The target is 3-demethoxyubiquinol 3-hydroxylase from a Hyphomonadaceae bacterium.

Target sequence: MRKPRPIAPGNSAGAQIDKARLAQMLRVDHAGEMAAVEIYKAQKAVFARTANTGDIYRQLDAQEKDEIIHKAEFDKILIERGIRPTIMAPIWQPAAWALGTITALMGEKAAHACTEAVEAVIEEHYLSQETELGATEADLRATIQKFREEETKHKDDAIAFGAKEAVGYPILSAFIKAGCRAAIGISQRI

Starting minibinder sequence: MTKEEKKIQIKKDLSKYLKKGNKYADEDLSDFAVEEFADGAAKVLDILDDEEVVQRFYDFFKNA

The two are predicted to dock like this:
């Protein structure tokens, strides 16, 4: 028995997305998930070494595991579609490591502020992609929606753990969001 | 060590760690990129100006 397909909101332009644009979208998604894994891995390493391995270590570990699954799915999609990853990966990975390490060393609330800022940008980005993907990419759109919902959970959890109470939160958050948006813009092109 | 001596050592240890222990691709990080990361960390330490934060950075990179 064939299940009815979910009704997607649809591409607002009504046109099938071309392969070059799809490659840009997937390249950015893969880079973003790769960076998120590196951020959480770096933050875990800090808290494991500073004798504060309680609730924050377990939260970061759970978030990292989600991002590893996300990255693996985009690895598979890139291979299946013959799309190369961004050439900026050798820059984004050490940058993600530095961001994760520095924010964790600043303290627990700063680490959660980093999570909140990064996940907010990713959430916006995935929502925009879901709007742009049409019916011919319904399965991909559903995958991105599922991942966005998980990113929203990471963001909301970080807020609940005190992200917005971090010392210097407005400046820290704005800096991280601007960096993430710049990285997305660059990764779409190269 | 004083807080300022720790900051100087943190910058050295971070630069060493980026060059030696963290290979993210077949391409080497340039000396410029390594120094910019190290300068960024030093700036964070100066802005926060907190002995506990400096000690956390020092301990982490000393043992990295």
């Amino acid at each position: 028995m064939r299940k009815p397909r979910p009704i997607a909101p649809g591409n607002s332009a009504g046109a099938q997305i071309d392969k070059a644009r799809l490659a840009q979208m997937l390249r950015v998604d893969h880079a973003g998930e790769m960076a998120a894994v590196e951020i959480y891995k770096a933050q875990k390493a800090v808290f494991a070494r500073t004798a504060n391995t309680g609730d924050i270590y377990r939260q970061l570990d759970a978030q990292e595991k989600d991002e590893i699954i996300h990255k693996a799915e985009f690895d598979k999609i890139l291979i299946e579609r013959g799309i190369r990853p961004t050439i900026m990966a050798p820059i984004w990975q050490p940058a993600a490591w530095a961001l994760g390490t520095i924010t964790a060393l600043m303290g627990e609330k700063a680490a959660h502020a980093c999570t909140e800022a990064v996940e907010a940008v990713i959430e916006e980005h995935y929502l925009s992609q879901e709007t742009e993907l049409g019916a011919t990419e319904a399965d991909l759109r559903a995958t991105i929606q599922k991942f966005r919902e998980e990113e929203t959970k990471h963001k909301d959890d970080a807020i609940a753990f005190g992200a917005k109470e971090a010392v210097g939160y407005p400046i820290l958050s704005a800096f991280i969001k601007a960096g993430c948006r710049a990285a997305i813009g660059i990764s779409q092109r190269i | 060590m004083t807080k300022e001596e720790k900051k100087i050592q943190i910058k050295k240890d971070l630069s060493k760690y980026l060059k030696k222990g963290n290979k993210y691709a077949d391409e080497d990080l340039s000396d410029f990129a390594v120094e910019e990361f190290a300068d960024g960390a030093a700036k964070v330490l100066d802005i926060l100006d907190d002995e506990e934060v400096v000690q956390r950075f020092y301990d982490f990179f000393k043992n990295a």

Every structure and binding outcome here comes from a prediction model, and none is measured.

## Design 1: F57V/F60Q

We begin with F57V/F60Q in the binder's third helix, and predicted binding is weaker. In the parent sequence, Phe57 rests on the target's Ile102 and Leu105, while Phe60 lies against its Val46, Arg49, Thr101 and Leu105. The variant cannot be placed with confidence. Losing both rings probably strips away too much nonpolar surface, though we cannot divide the blame.

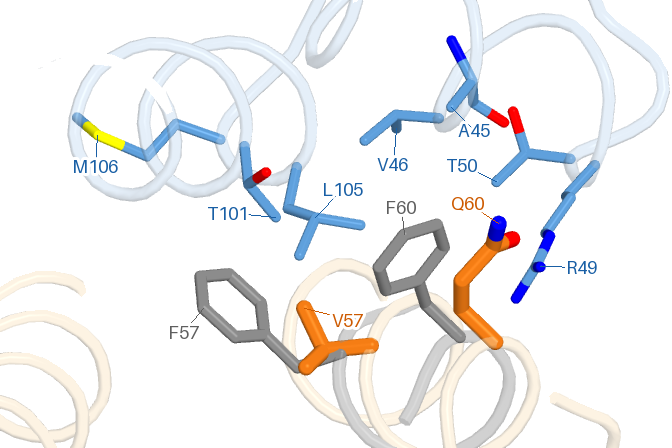
F57V/F60Q overlaid on the parent pose near target Val46, Arg49 and Leu105, with old side chains gray, new ones orange and target residues blue. Throughout, dashed lines are the polar contacts of just the one model drawn; the description keeps to bonds found in a majority of the models.

## Design 2: R56I

Back on the starting sequence, R56I weakens predicted binding. The binder's Arg56, also in helix 3, hydrogen-bonds to the backbone of target Leu105 and Met106, at the end of a helix. Arginine suits the exposed carbonyls typical of such places. An isoleucine side chain cannot donate hydrogen bonds, which may be why no reliable pose emerges.

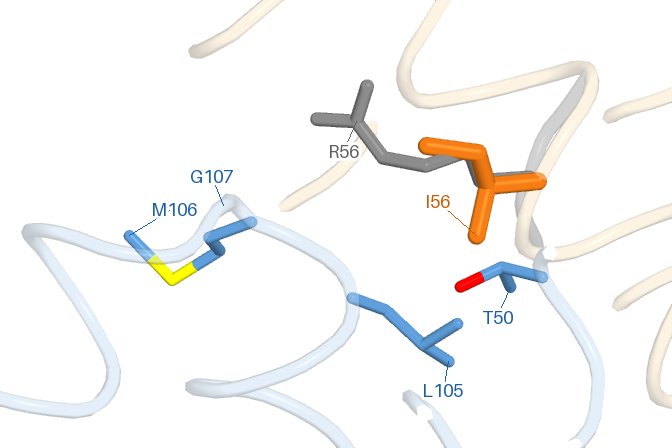
R56I laid onto the parent pose beside target Leu105, Met106 and Gly107.

## Design 3: Y24K

With Y24K, in the loop after the binder's first helix, predicted binding is weaker. Tyr24 hydrogen-bonds to the target's Glu38 and leans on its Gln93, Pro94 and Trp97. You might expect lysine to pair with that glutamate, but the variant's placement is uncertain. A flexible charged chain seems a poor substitute for the broad ring.

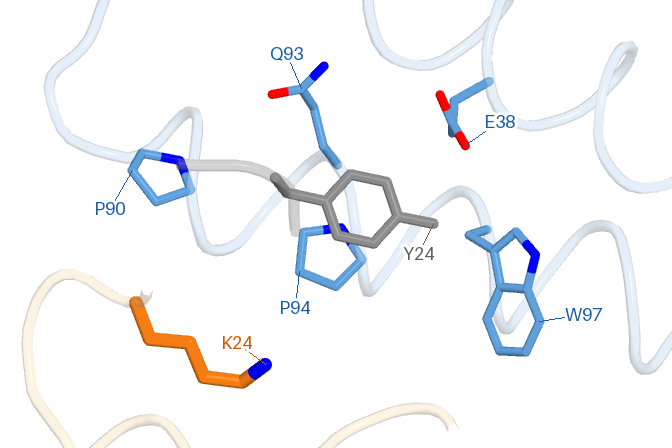
Y24K superimposed on the parent pose, with target Glu38, Gln93, Pro94 and Trp97.

## Design 4: S30Q

Next is S30Q, in helix 2, and predicted binding is far stronger. Neither serine nor glutamine touches the target consistently, so local contacts don't explain it.

What we do see is a shifted pose. Binder Leu18 gains target Ala98, binder Ala41 gains target Ile102, and binder Leu29 trades target Pro94 for Ile91. Meanwhile, the binder's Leu14 and Phe60 leave the target's Trp97 and Thr101, respectively. The nonpolar surfaces may fit better this way. This design becomes the parent sequence.

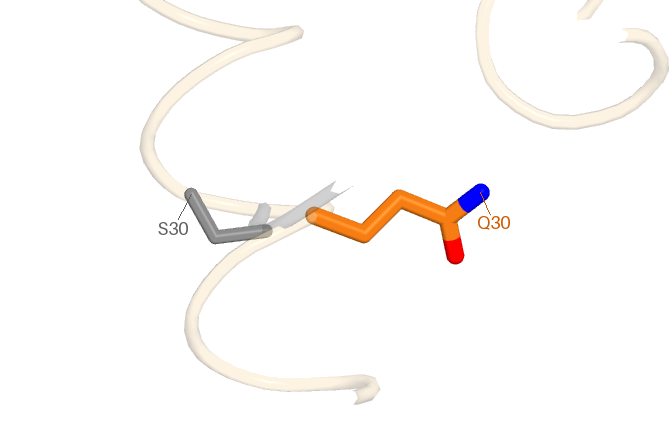
S30Q with the old binder laid onto the new pose and no target residue near enough to draw.

## Design 5: A64L

A64L, at the binder's last residue, makes predicted binding far weaker. Ala64 only grazes target Arg49, and with leucine the model finds no convincing arrangement. A larger nonpolar group may be ill suited beside that charge, but so faint a contact hardly explains so large a loss.

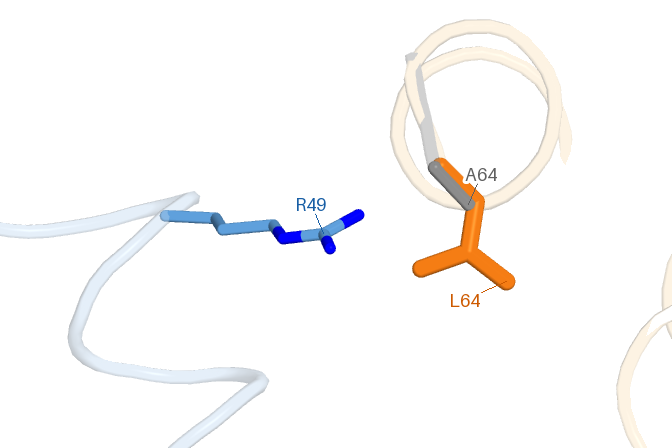
A64L overlaid on the parent pose next to target Arg49.

## Design 6: L14V

Predicted binding is weaker with L14V, in helix 1. Binder Leu14 just reaches target Ile102, and the shorter valine falls out of steady contact. Other contacts form, but the binder's Leu18 and Ala41 lose the target's Ala98 and Ile102, respectively. Leucine's length may help hold that packing together, and we keep it.

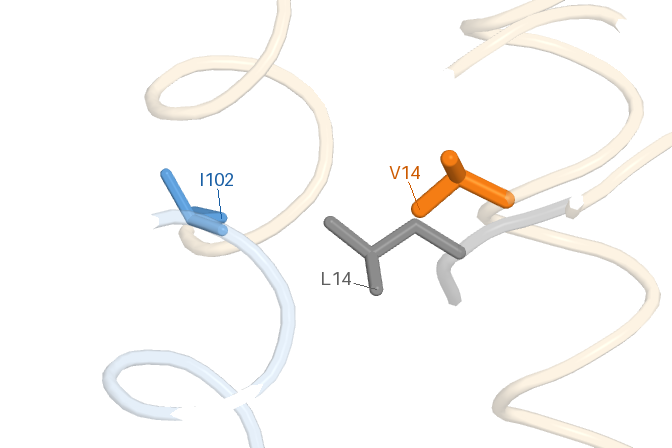
L14V beside target Ile102.

## Design 7: Y17W/G21E

Now take Y17W/G21E, both in helix 1: predicted binding is stronger. Binder Tyr17 touches and hydrogen-bonds to target Trp97. The larger tryptophan spreads across the target's Ala45, Arg49, Trp97 and Thr101, hydrogen-bonding to that threonine. Where binder Gly21 only brushes target Gln93, Glu21 makes a backbone hydrogen bond to it and lies against target Trp97.

Elsewhere, binder Lys23 gains a salt bridge to target Glu38, and binder Gln30 hydrogen-bonds to the backbone of target Pro90. There are possible costs, as binder Lys20 nears the like-charged target Arg49 and binder Val44 leaves target Ile102. This comparison cannot separate the edits, and both go forward.

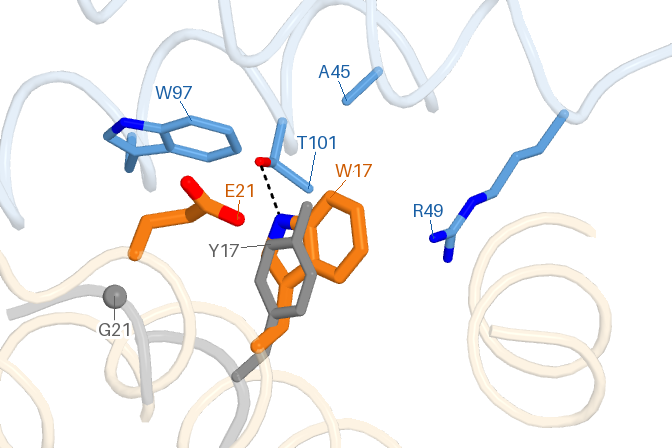
Y17W/G21E with target Ala45, Arg49, Trp97 and Thr101.

## Design 8: E27S/F37Y

E27S/F37Y strengthens predicted binding. In the binder's loop, Ser27 gives up the contact Glu27 makes with target Pro90. In helix 2, Tyr37 keeps phenylalanine's seat on the target's Pro94, Ala95 and Ala98, and turns a packing contact with target Ile91 into a hydrogen bond to its backbone. A ring with a polar tip plausibly suits this spot, although Ser27 may contribute too. Both edits join the parent sequence.

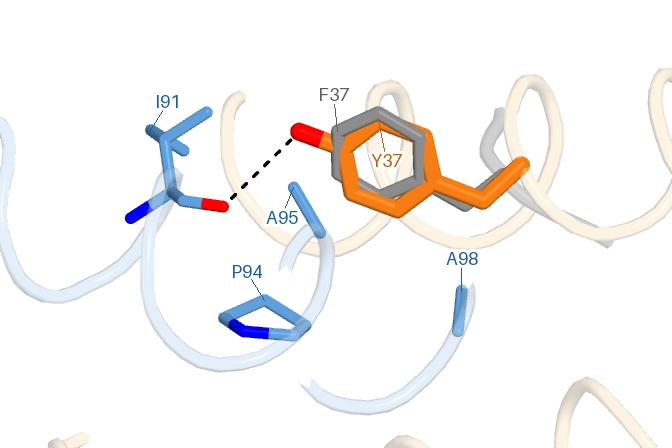
F37Y against target Ile91, Pro94, Ala95 and Ala98.

## Design 9: W17Y

W17Y restores the original tyrosine, and predicted binding comes out stronger. Binder Tyr17 stays on target Trp97 but lacks tryptophan's contacts with target Ala45 and Thr101, hydrogen bond included. However, binder Lys23 now settles against target Glu38 and Gln93, with a backbone hydrogen bond to the latter. Perhaps the smaller ring lets the loop sit closer.

We carry Tyr17 forward. The result hints that G21E drove the gain in design 7, though the surrounding sequence has since changed.

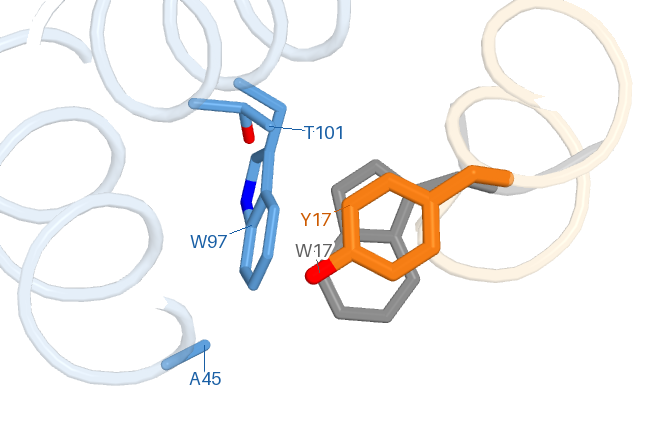
W17Y near target Ala45, Trp97 and Thr101.

## Design 10: K23D/Y37A

For K23D/Y37A, predicted binding is weaker. Binder Asp23 loses lysine's salt bridge to target Glu38, whose charge it now shares, and its hold on target Gln93. Binder Ala37 merely skims target Ala98 and Ile102, without tyrosine's broad contact or hydrogen bond. Either loss could account for the result, and the parent sequence stays.

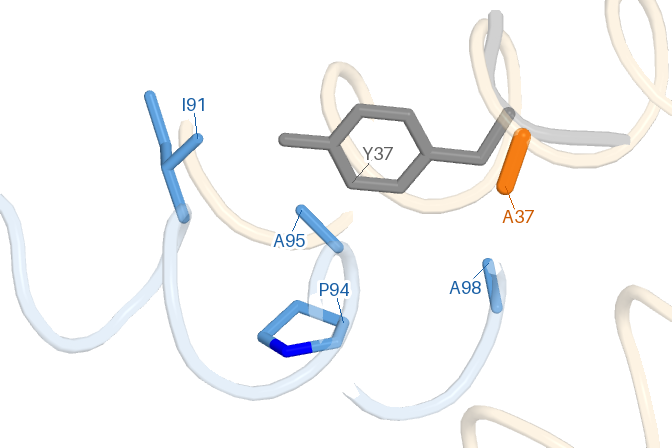
Y37A with target Ile91, Pro94, Ala95 and Ala98.

## Design 11: V34I/A64E

V34I/A64E leaves predicted binding about the same. In helix 2, binder Ile34 sits on target Pro94 as valine does. Binder Glu64 forms a salt bridge with target Arg49, and binder Tyr17 picks up target Thr101. A charge pair at a chain end may be worth little, or the edits may offset each other. Neither is kept.

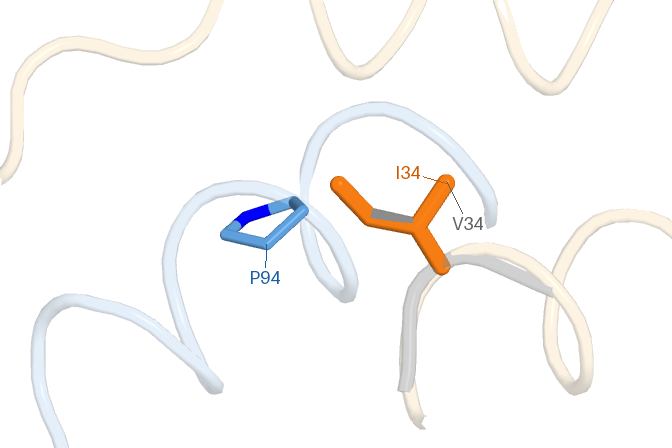
V34I beside target Pro94.

## Design 12: F57Y

F57Y adds a single hydroxyl, and predicted binding becomes far weaker. Binder Phe57 nestles among the target's Ile102, Leu105 and Met106, whereas tyrosine retains only Leu105. The binder's Leu14 and Tyr37 also lose target Ile102 and Ala98, respectively. Burying a hydroxyl without a partner is costly, so this patch probably prefers a wholly nonpolar ring.

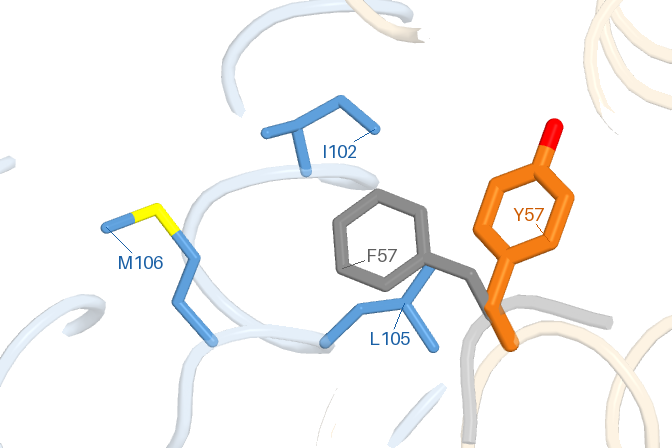
F57Y with target Ile102, Leu105 and Met106.

## Design 13: L48P/F60I

Predicted binding is far weaker with L48P/F60I. In the parent sequence, Leu48 covers target Met106, and Phe60 spans target Val46, Arg49 and Leu105. Proline may disrupt helix 2, and isoleucine lacks the ring's reach. With paired edits and no trustworthy pose, both explanations remain guesses.

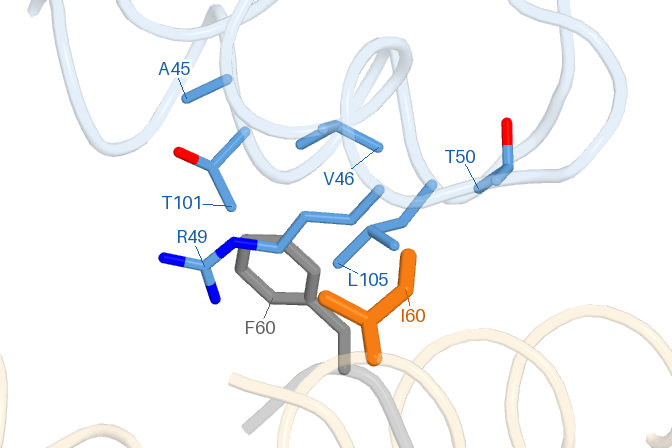
F60I laid onto the parent pose near target Val46, Arg49 and Leu105.

## Design 14: L14A/N63F

L14A/N63F gives weaker predicted binding. Binder Ala14 loses leucine's contact with target Ile102. In helix 3, binder Phe63 makes a backbone hydrogen bond to target Arg49, which Asn63 scarcely reaches, while binder Lys23 loses its packing against target Glu38. As with L14V, shortening position 14 looks unfavorable, but N63F could share the responsibility.

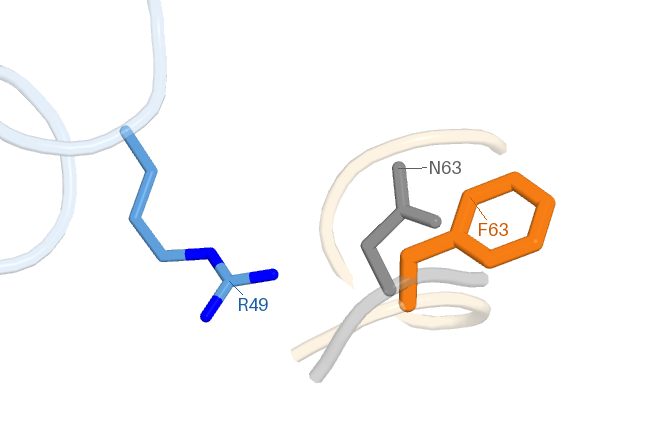
N63F next to target Arg49.

## Design 15: K23D/A64P

With K23D/A64P, predicted binding weakens. Binder Asp23 again loses target Glu38 and Gln93, and binder Glu21 again loses its backbone hydrogen bond to that glutamine. Binder Pro64 gains a backbone hydrogen bond with target Arg49, and the binder's Asn22 and Tyr24 find new contacts, apparently without compensating. The repeated pattern casts suspicion on K23D, although it is not tested alone.

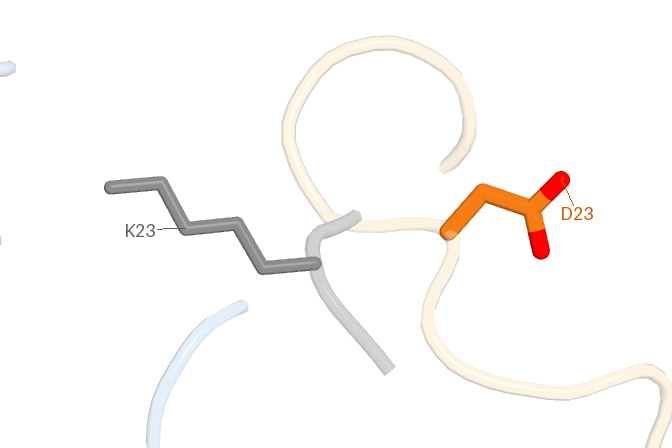
K23D with the old binder laid onto the new pose and no target residue within drawing range.

## Design 16: V34L

V34L makes predicted binding far weaker. Both side chains touch target Pro94, so the visible differences lie elsewhere. The binder's Tyr17 and Leu18 leave target Trp97 for Thr101, and its Glu21 swaps the backbone hydrogen bond to target Gln93 for a salt bridge with target Arg49. Leucine branches farther from the backbone than valine or isoleucine, and that shape may push helix 1 out of position.

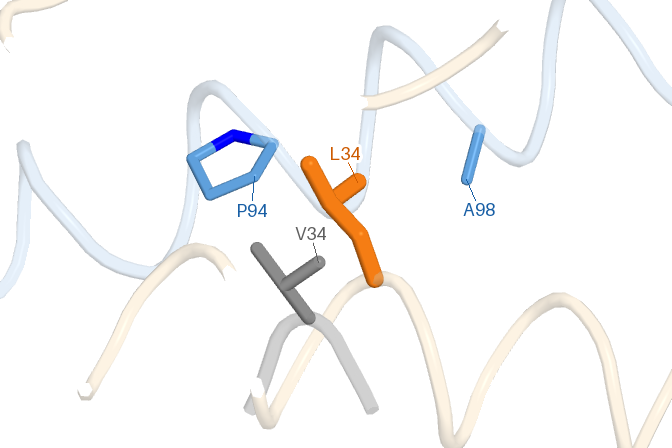
V34L with target Pro94 and Ala98.

## What this target wants

The best overall is design 9, which carries G21E/E27S/S30Q/F37Y. Its interface is confidently modelled, and its predicted binding is far stronger than the starting design's.

Final sequence: MTKEEKKIQIKKDLSKYLKKENKYADSDLQDFAVEEYADGAAKVLDILDDEEVVQRFYDFFKNA

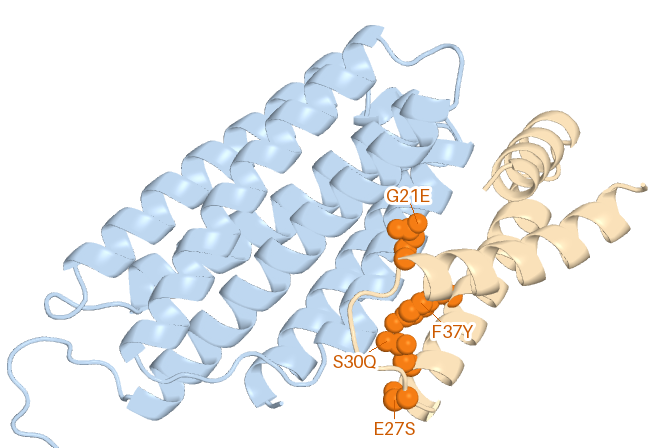
The final complex, with the target pale blue, the binder pale orange and side chains that differ from the start as orange spheres.

So what should you take away? The predictions favor nonpolar cover for the target's Ile102, Leu105 and Met106. The binder supplies it with phenylalanines at 57, 60 and 61, leucines at 14 and 48, and the smaller Ala41 and Val44, while its Arg56 hydrogen-bonds to the adjacent target backbone.

Around the target's Pro90 to Ala98, they favor the binder's Tyr17, Leu18, Glu21, Tyr24 and Tyr37, with valine or perhaps isoleucine at 34. They also prefer binder Lys23 opposite target Glu38, and binder Gln30, whose large benefit seems to come through the overall pose.

The predictions argue against shortening binder Leu14, removing the rings at 24, 37, 57 and 60, swapping Arg56 for a nonpolar residue or reversing the charge at 23, though some of that evidence comes from paired edits. They strongly disfavor tyrosine at 57, leucine at 34 or 64, and the L48P/F60I pair. And as tryptophan at 17 shows, touching more of the target need not mean stronger predicted binding.